# Varying an antibody Fv against ThiS

The target is the sulfur carrier protein ThiS from Streptomycetaceae.

Target sequence: MTTTPLSVSVSLNGEVRDVAPGTTLGALVATLTTAHSGVAAALNETVVPRTRWSSTALGAGDRVEVLTAVQGG

Starting Fv, numbered sequentially along each chain: VH: EVQLVESGAEVKKPGSSVKVSCKASGDDGSKQTLSWVRQAPGQGLEWMGGIFLLFGYINYAQKFQGRVTITADESTSTAYMELSSLRSEDTAVYYCARIGSDEYGGAWRPKALDVWGQGTTVTVSS VL: QSALTQPASVSGSLGQSVTISCTGSSSNSLSRRKVSWYQQHPGKAPNLMIYDSNRQSGVSNRFSGSKSGNTASLTISGLQAEDEADYYCSSSPGVLGKVFGGGTKLTVL

Predicted structure:
């Protein structure tokens, strides 16, 4: 009997998040921001081009960093 | 080839601020990803913060959060680090350094600090 | 306390080899991160010697880097007088962030 985890643990900007198996980088970024520009995302310290966010699945222990432009006032 | 030229030495009183500049020259000056690293006399290297200039991202070491401000002027290829509320413990050499990188398949991978300024000595004395 | 642990000093005789260790912690593990090594002579800026076991341009093949688990090592063979300097290991906990070891003073006897 094989069991599939109900969630996998990743980190988002240093804080642990549990996500469903198969969650993509794009889906995780969307939980933090809806901005269309000025946002970059890194997976395990590599900045991933936006065109690959929806096809980049997250795994247990992945480290995600969302890089947003510095906010004005 | 990239060179980083920092502003000159400064003597400051406690409670004041200092602003150190770092001008990038050479072929790649407009695309700098820069860090600020300091070194107190007889001590080791300490990362203070950095800027990913292309995207305007800034990140600060927690120790300096609230006292350090990093800015950049793309038109002059110059970055600035300002440290406020100076104490004698802030006496140090302040380096700017470039974070080297690879671009691979549209992805950007940071590497190590491959180009360093000569350092700016800041002395804080009462 | 430094994020990475290095011995405070090491020494070796001319022509010998020395190894400088760099050990991570639970919060700054090296097992899945790249490690860099910097050399610093007195009064000078640090100089990048090695990134992820790759020597930088102009760096002698007497310098080599390796990593096993949570410990990285810098080995300098055929010690020469000019190798006397401070050496720092470093890793990157994020896209911009850097952490350093406390530094190791190498004395050439």
């Amino acid at each position: 009997m094989t069991t599939t985890p109900l969630s996998v643990s990743v980190s988002l900007n240093g804080e642990v998040r549990d996500v469903a198996p198969g969650t993509t980088l794009g889906a995780l970024v969307a939980t933090l921001t809806t901005a269309h520009s000025g946002v970059a995302a890194a997976l395990n310290e590599t900045v991933v081009p936006r065109t690959r966010w929806s096809s980049t699945a997250l795994g247990a222990g992945d480290r995600v960093e969302v890089l947003t432009a510095v906010q004005g006032g | 080839e990239v060179q980083l030229v920092e502003s000159g030495a400064e003597v400051k009183k406690p409670g004041s601020s200092v602003k150190v500049s770092c001008k990038a020259s050479g072929d790649d000056g407009s695309k700098q990803t820069l860090s600020w690293v300091r070194q107190a006399p007889g001590q080791g290297l300490e990362w203070m913060g950095g800027i990913f200039l292309l995207f305007g991202y800034i990140n600060y070491a927690q120790k300096f959060q609230g006292r350090v401000t990093i800015t950049a002027d793309e038109s002059t290829s110059t970055a600035y680090m300002e440290l406020s509320s100076l104490r004698s413990e802030d006496t140090a050499v302040y380096y700017c350094a470039r974070i080297g990188s690879d671009e691979y398949g549209g992805a950007w991978r940071p590497k190590a600090l491959d180009v360093w300024g000569q350092g700016t000595t800041v002395t804080v004395s009462s | 306390q430094s994020a990475l642990t290095q011995p405070a000093s090491v020494s070796g005789s001319l022509g010998q080899s020395v190894t400088i260790s760099c050990t991570g912690s639970s919060s700054n593990s090296l097992s899945r991160r790249k490690v860099s090594w910097y050399q610093q002579h007195p009064g000078k800026a640090p100089n990048l010697m090695i990134y992820d076991s790759n020597r930088q341009s102009g760096v002698s093949n007497r310098f080599s880097g390796s990593k096993s688990g949570n410990t990285a090592s810098l080995t300098i063979s055929g010690l020469q007088a000019e190798d006397e300097a401070d050496y720092y290991c470093s890793s990157s906990p994020g896209v911009l962030g850097k952490v350093f070891g406390g530094g190791t003073k190498l004395t050439v006897l």

Every structure and outcome here comes from computation, with nothing measured at the bench.

## Step 1: heavy-chain G105S and light-chain S92T

Would heavy-chain G105S with light-chain S92T be a step backward? No, the prediction is more like standing still. Ser105 keeps glycine's backbone hydrogen bond to target Arg52, which needs no particular side chain, and Thr92, like serine, only grazes target Glu45. We keep the starting design.

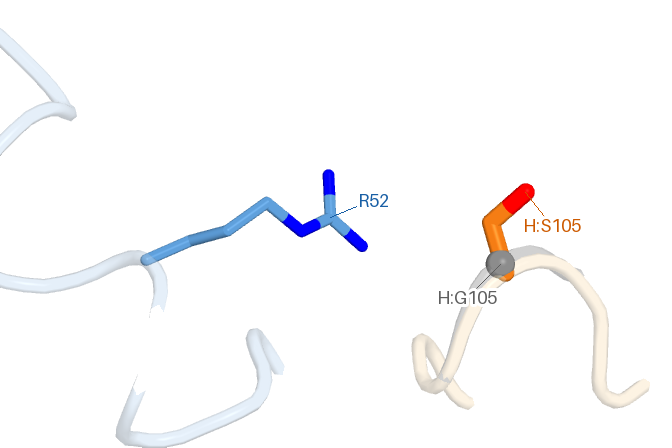
Heavy-chain G105S near target Arg52, with the old side chain in gray, the new in orange and the target in blue. The close-ups each come from a single predicted structure, whose polar contacts are dashed; a bond that most other predictions lack is treated as absent in the text.

## Step 2: heavy-chain Y57N and P110E

Would heavy-chain Y57N with P110E bind better or worse than the start? Far worse, by prediction. Tyr57 rests against target Leu67, and Pro110 brushes target Glu45. The variant cannot be placed reliably, so we can only infer: asparagine offers less nonpolar surface, and glutamate may repel Glu45. Neither mutation is kept.

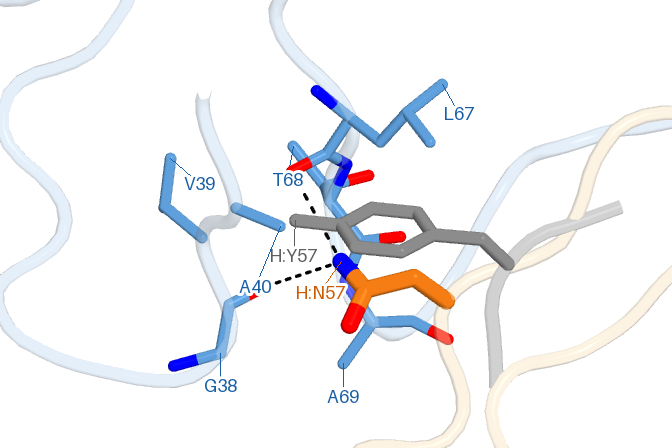
Heavy-chain Y57N, with target Ala40, Leu67 and Thr68.

## Step 3: heavy-chain Y57K

How does heavy-chain Y57K compare with the start? It is predicted to bind more weakly. Lysine still lies against target Leu67, but a flexible, charged side chain probably covers that leucine less well than a flat ring. Tyr57 stays.

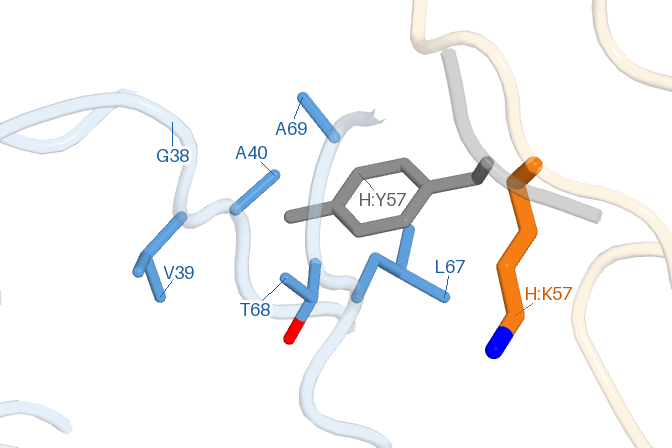
Heavy-chain Y57K, with target Ala40, Leu67 and Thr68.

## Step 4: heavy-chain P110V

Is heavy-chain P110V an upgrade? Yes, a large predicted upgrade. Proline, in CDR-H3, hardly meets target Glu45, whereas valine forms a backbone-to-backbone hydrogen bond with it. Proline has no amide hydrogen and restricts the backbone, so replacing it plausibly lets the loop pair with the target. Elsewhere, heavy-chain Phe52 and Tyr57 gain packing against target Val47 and Glu65, respectively. This becomes the best design so far.

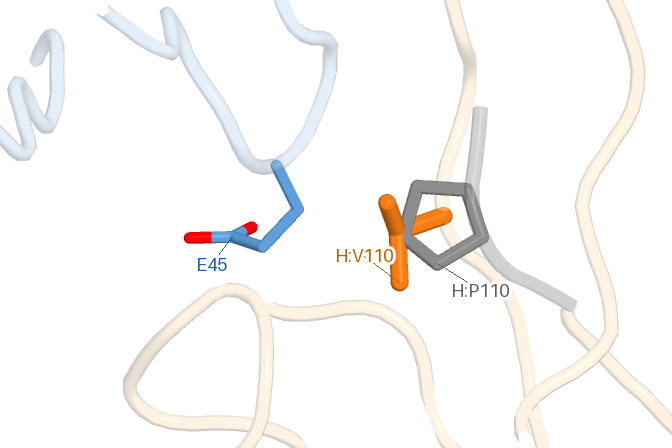
Heavy-chain P110V beside target Glu45.

## Step 5: heavy-chain R109I and light-chain S92Y

How does heavy-chain R109I with light-chain S92Y look for binding? Poor; predicted binding deteriorates sharply. Ile109 packs against target Thr46 as arginine does. Tyr92 goes beyond serine's faint contact, pressing on target Glu45 and hydrogen-bonding to Glu65, while light-chain Val95 and heavy-chain Tyr57 lose packing on those glutamates, respectively. The new ring may crowd its neighbors, though its effect is not isolated. We discard both.

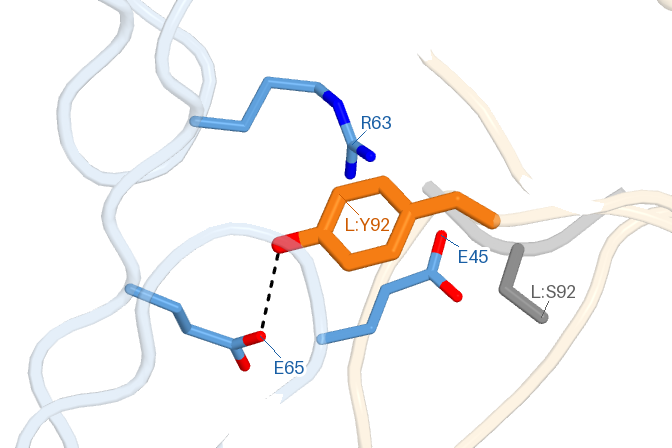
Light-chain S92Y among target Glu45, Arg63 and Glu65.

## Step 6: heavy-chain I58V and G105D

Would heavy-chain I58V with G105D make a stronger or weaker candidate? Neither; it seems equivalent in the model. The shorter Val58 still reaches target Val70, and Asp105 retains the backbone bond to target Arg52 without adding a salt bridge. Neither is carried forward.

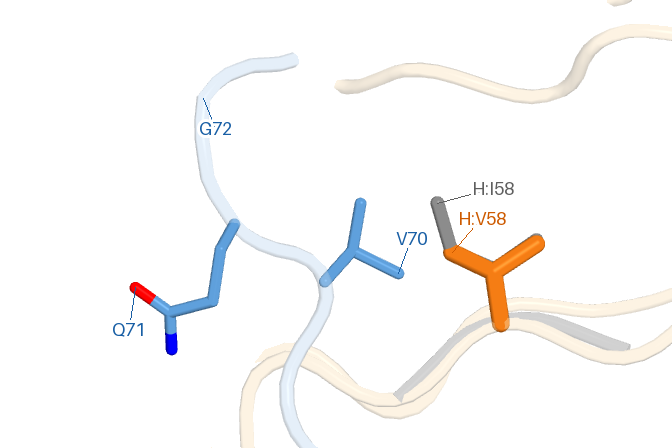
Heavy-chain I58V near target Val70, Gln71 and Gly72.

## Step 7: light-chain V95Y

Would light-chain V95Y be a step backward? Yes, predicted binding worsens greatly. Val95, in CDR-L3, nestles against target Glu45, Glu65 and Leu67, and its backbone hydrogen-bonds to Glu65. The tyrosine variant yields no trustworthy complex, perhaps because the ring is too big for that space. Valine stays.

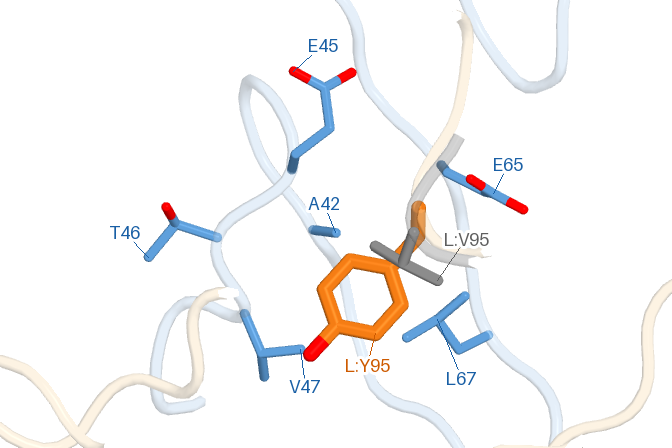
Light-chain V95Y, with target Glu45, Val47, Glu65 and Leu67.

## Step 8: heavy-chain R109K and light-chain N28F

Would heavy-chain R109K with light-chain N28F bind better or worse than the best design so far? Better, the model predicts. Arg109 packs against target Thr46, while lysine only skims Glu45 and Thr46. Position 28, in CDR-L1, has no lasting contact in either form. Light-chain Arg33 gains packing on target Arg63, but the contacts do not really explain the improvement. Both mutations are carried forward.

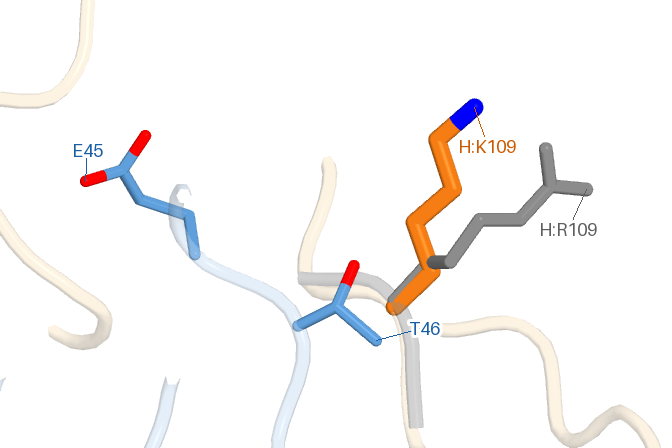
Heavy-chain R109K beside target Glu45 and Thr46.

## Step 9: heavy-chain F52N and light-chain S92A

How does heavy-chain F52N with light-chain S92A compare? It is expected to bind much more weakly. Phe52 leans on target Val47, whereas asparagine makes no stable contact; position 92 still just brushes target Glu45. Heavy-chain Phe55 also loses target Leu67, and heavy-chain Tyr57 its hydrogen bond to target Glu65. Removing the ring may loosen CDR-H2's aromatic cluster, although S92A could contribute. We keep neither.

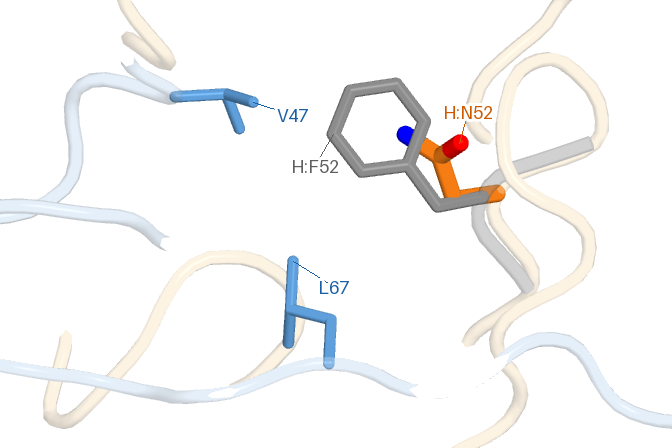
Heavy-chain F52N near target Val47 and Leu67.

## Step 10: heavy-chain Y104T and W108I

Is heavy-chain Y104T with W108I an upgrade? Yes, a predicted upgrade. Ile108 preserves tryptophan's packing and backbone pairing with target Val47, so a smaller hydrophobe apparently suffices. Thr104, like tyrosine, scarcely reaches target Arg52. Light-chain Arg32 gains a hydrogen bond to the backbone of target Ala60. We cannot credit either mutation alone, and both join the best design so far.

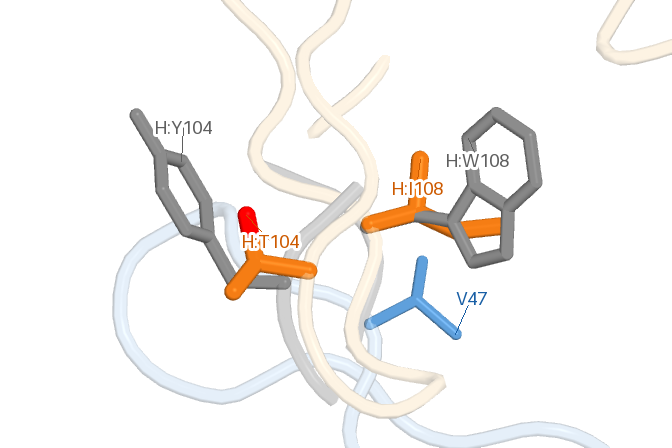
Heavy-chain W108I and Y104T, with target Val47.

## Step 11: heavy-chain V110H and light-chain G94R

How does heavy-chain V110H with light-chain G94R look? Poor; modelled binding falls steeply. His110 keeps the backbone bond with target Glu45, and Arg94 packs against target Glu65, which glycine only grazes. However, heavy-chain Phe55 and Ile108 lose packing on target Val47, with Phe55 shifting toward target Gly38, Val39 and Thr68. Added bulk at either site may disturb the fit. Both are dropped.

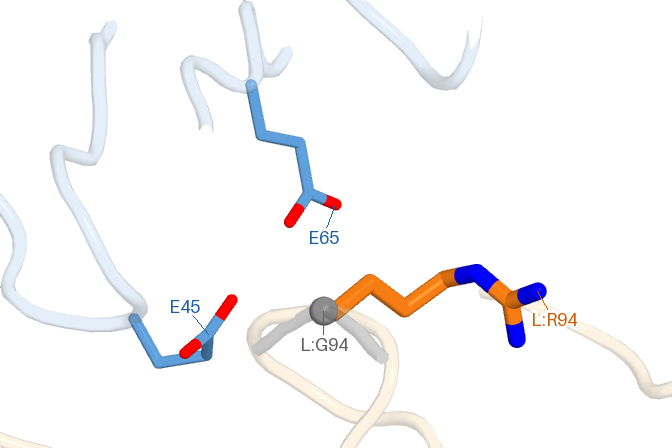
Light-chain G94R near target Glu45 and Glu65.

## Step 12: heavy-chain G56D and Y57H

Would heavy-chain G56D with Y57H be a stronger or weaker candidate? Neither, by prediction. Asp56 keeps the backbone pairing with target Val70 and adds contact with Ala69. His57 gives up tyrosine's contacts with target Glu65, but stays on Leu67 and hydrogen-bonds to the Thr68 backbone. Another ring seems able to serve here. We adopt neither.

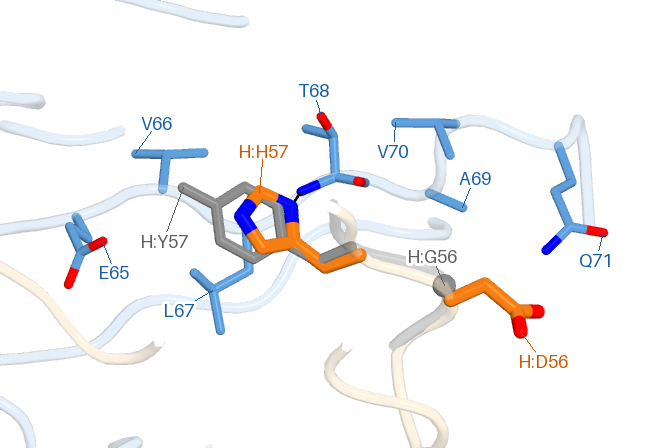
Heavy-chain Y57H and G56D along target Glu65 to Gln71.

## Step 13: light-chain R32N and G97A

Would light-chain R32N with G97A set the binder back? No, predicted binding holds level. Arg32 hydrogen-bonds to the backbone of target Ala60 and Gly61 and forms a salt bridge with Asp62. Asparagine retains only the bond from its own backbone to target Arg63, and position 97 makes no steady contact either way. Arginine's polar contacts may barely repay the cost of shedding water. Neither mutation is kept.

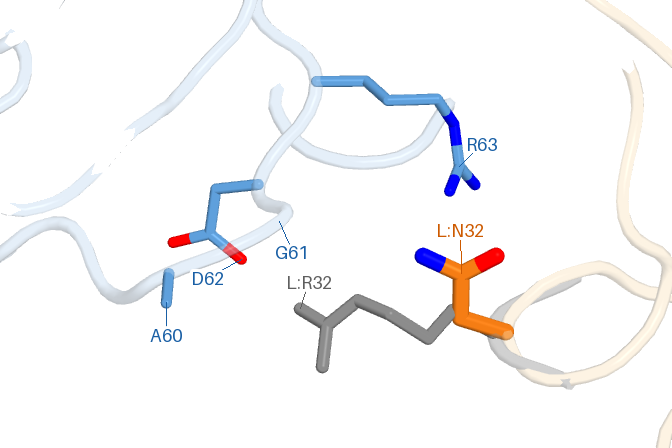
Light-chain R32N beside target Ala60 to Arg63.

## Step 14: heavy-chain F55L and light-chain R32K

Would heavy-chain F55L with light-chain R32K bind better or worse? About the same, in the model. Leu55 still covers target Ala40 and Val47 but loses Leu67. Lys32 keeps hydrogen bonds to target Ala60 and Arg63 without the Asp62 salt bridge. These conservative swaps seem to preserve enough, but neither goes forward.

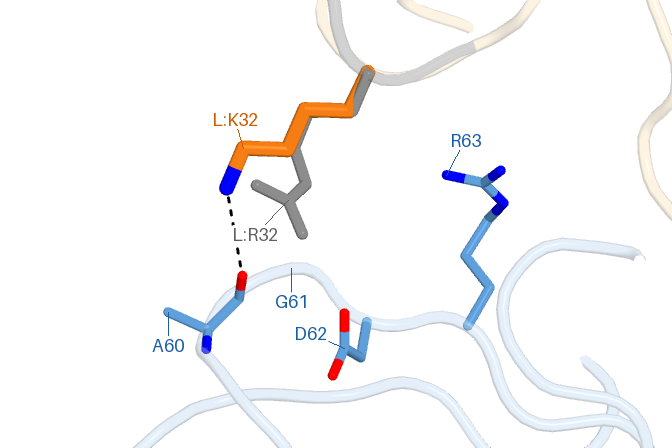
Light-chain R32K beside target Ala60 to Arg63.

## Step 15: heavy-chain G56D

How does heavy-chain G56D compare on its own? It is predicted to bind much as the best design so far does. The backbone bond with target Val70 persists, and new packing on Ala69 brings no evident benefit, suggesting that the backbone does the work. Gly56 stays.

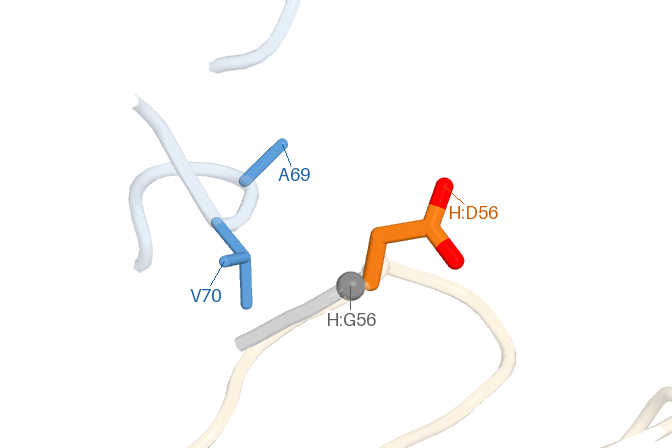
Heavy-chain G56D near target Ala69 and Val70.

## Step 16: heavy-chain L113M and light-chain R32N

Is heavy-chain L113M with light-chain R32N an upgrade? No, more of a predicted sidegrade. Neither leucine nor methionine at 113 steadily touches the target. Asn32 hydrogen-bonds to target Gly61 and Arg63, and the Asp62 salt bridge again seems dispensable. We leave both behind.

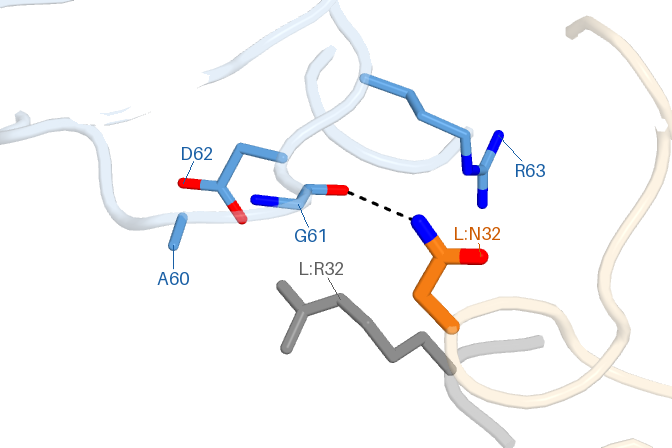
Light-chain R32N with target Ala60, Gly61, Asp62 and Arg63.

## Step 17: heavy-chain A107G and light-chain R32Y

How does heavy-chain A107G with light-chain R32Y look? Poor; computed binding deteriorates greatly. Tyr32 loses all of arginine's bonds and merely brushes target Arg63. Gly107 loses alanine's light touch on target Thr46 and Arg52, and heavy-chain Gly105 no longer bonds to Arg52. A floppier CDR-H3, an ill-fitting ring or both could be responsible. Neither is kept.

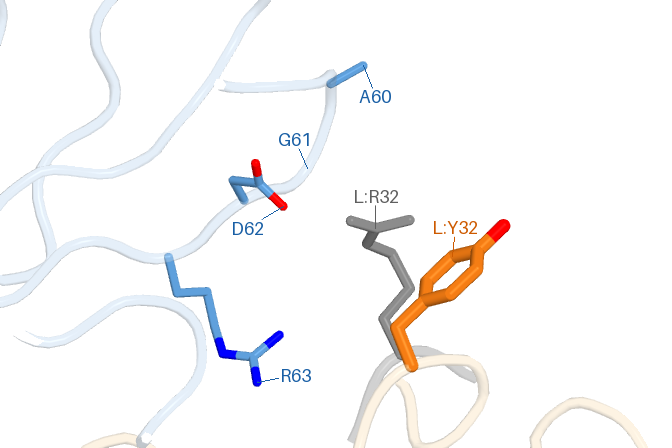
Light-chain R32Y beside target Ala60 to Arg63.

## Step 18: light-chain G94R and V95K

Would light-chain G94R with V95K be a stronger or weaker candidate? Weaker, the prediction says. Unlike glycine, Arg94 reaches target Asn13 and Gly14 and forms a salt bridge with Glu65. But Lys95 keeps only target Leu67 among valine's partners, and heavy-chain Phe52 and Phe55 lose that leucine. The new polar contacts apparently cannot offset the lost packing. We drop both.

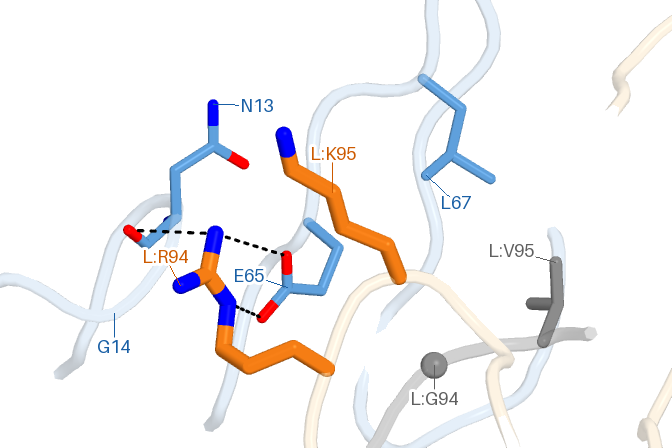
Light-chain V95K and G94R, with the old binder laid onto the new pose, near target Asn13, Gly14, Glu65 and Leu67.

## The resulting design

The overall best comes from step 10 and carries heavy-chain Y104T, W108I, R109K and P110V with light-chain N28F. It is predicted to bind far better than the start, through a confidently modelled interface.

Final Fv: VH: EVQLVESGAEVKKPGSSVKVSCKASGDDGSKQTLSWVRQAPGQGLEWMGGIFLLFGYINYAQKFQGRVTITADESTSTAYMELSSLRSEDTAVYYCARIGSDETGGAIKVKALDVWGQGTTVTVSS VL: QSALTQPASVSGSLGQSVTISCTGSSSFSLSRRKVSWYQQHPGKAPNLMIYDSNRQSGVSNRFSGSKSGNTASLTISGLQAEDEADYYCSSSPGVLGKVFGGGTKLTVL

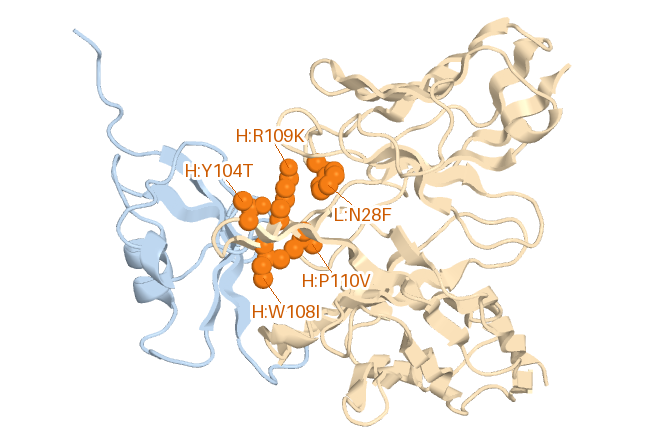
The final complex, with the target pale blue, the binder pale orange and side chains that differ from the start as orange spheres.

## What does ThiS want from a binder?

The predictions favor a CDR-H3 whose backbone pairs with target Glu45 and Val47, with valine rather than proline at heavy-chain 110 and a hydrophobe such as isoleucine at 108. Heavy-chain 56 and 105 also bond through their backbones, to target Val70 and Arg52, and accept the small polar side chains tried.

Around target Val47 and Leu67, they favor nonpolar cover: phenylalanine at heavy-chain 52, a hydrophobe at 55, a ring at 57, and a compact valine at light-chain 95. Light-chain 32 tolerates arginine, lysine or asparagine, each keeping the backbone bond to target Arg63.

They disfavor lysine at heavy-chain 57 and tyrosine at light-chain 95. Paired mutations also caution against bulk at light-chain 92 and 94, tyrosine at light-chain 32, and glutamate or histidine at heavy-chain 110. Overall, predicted binding rewards backbone pairing and undisturbed hydrophobic packing more than extra salt bridges.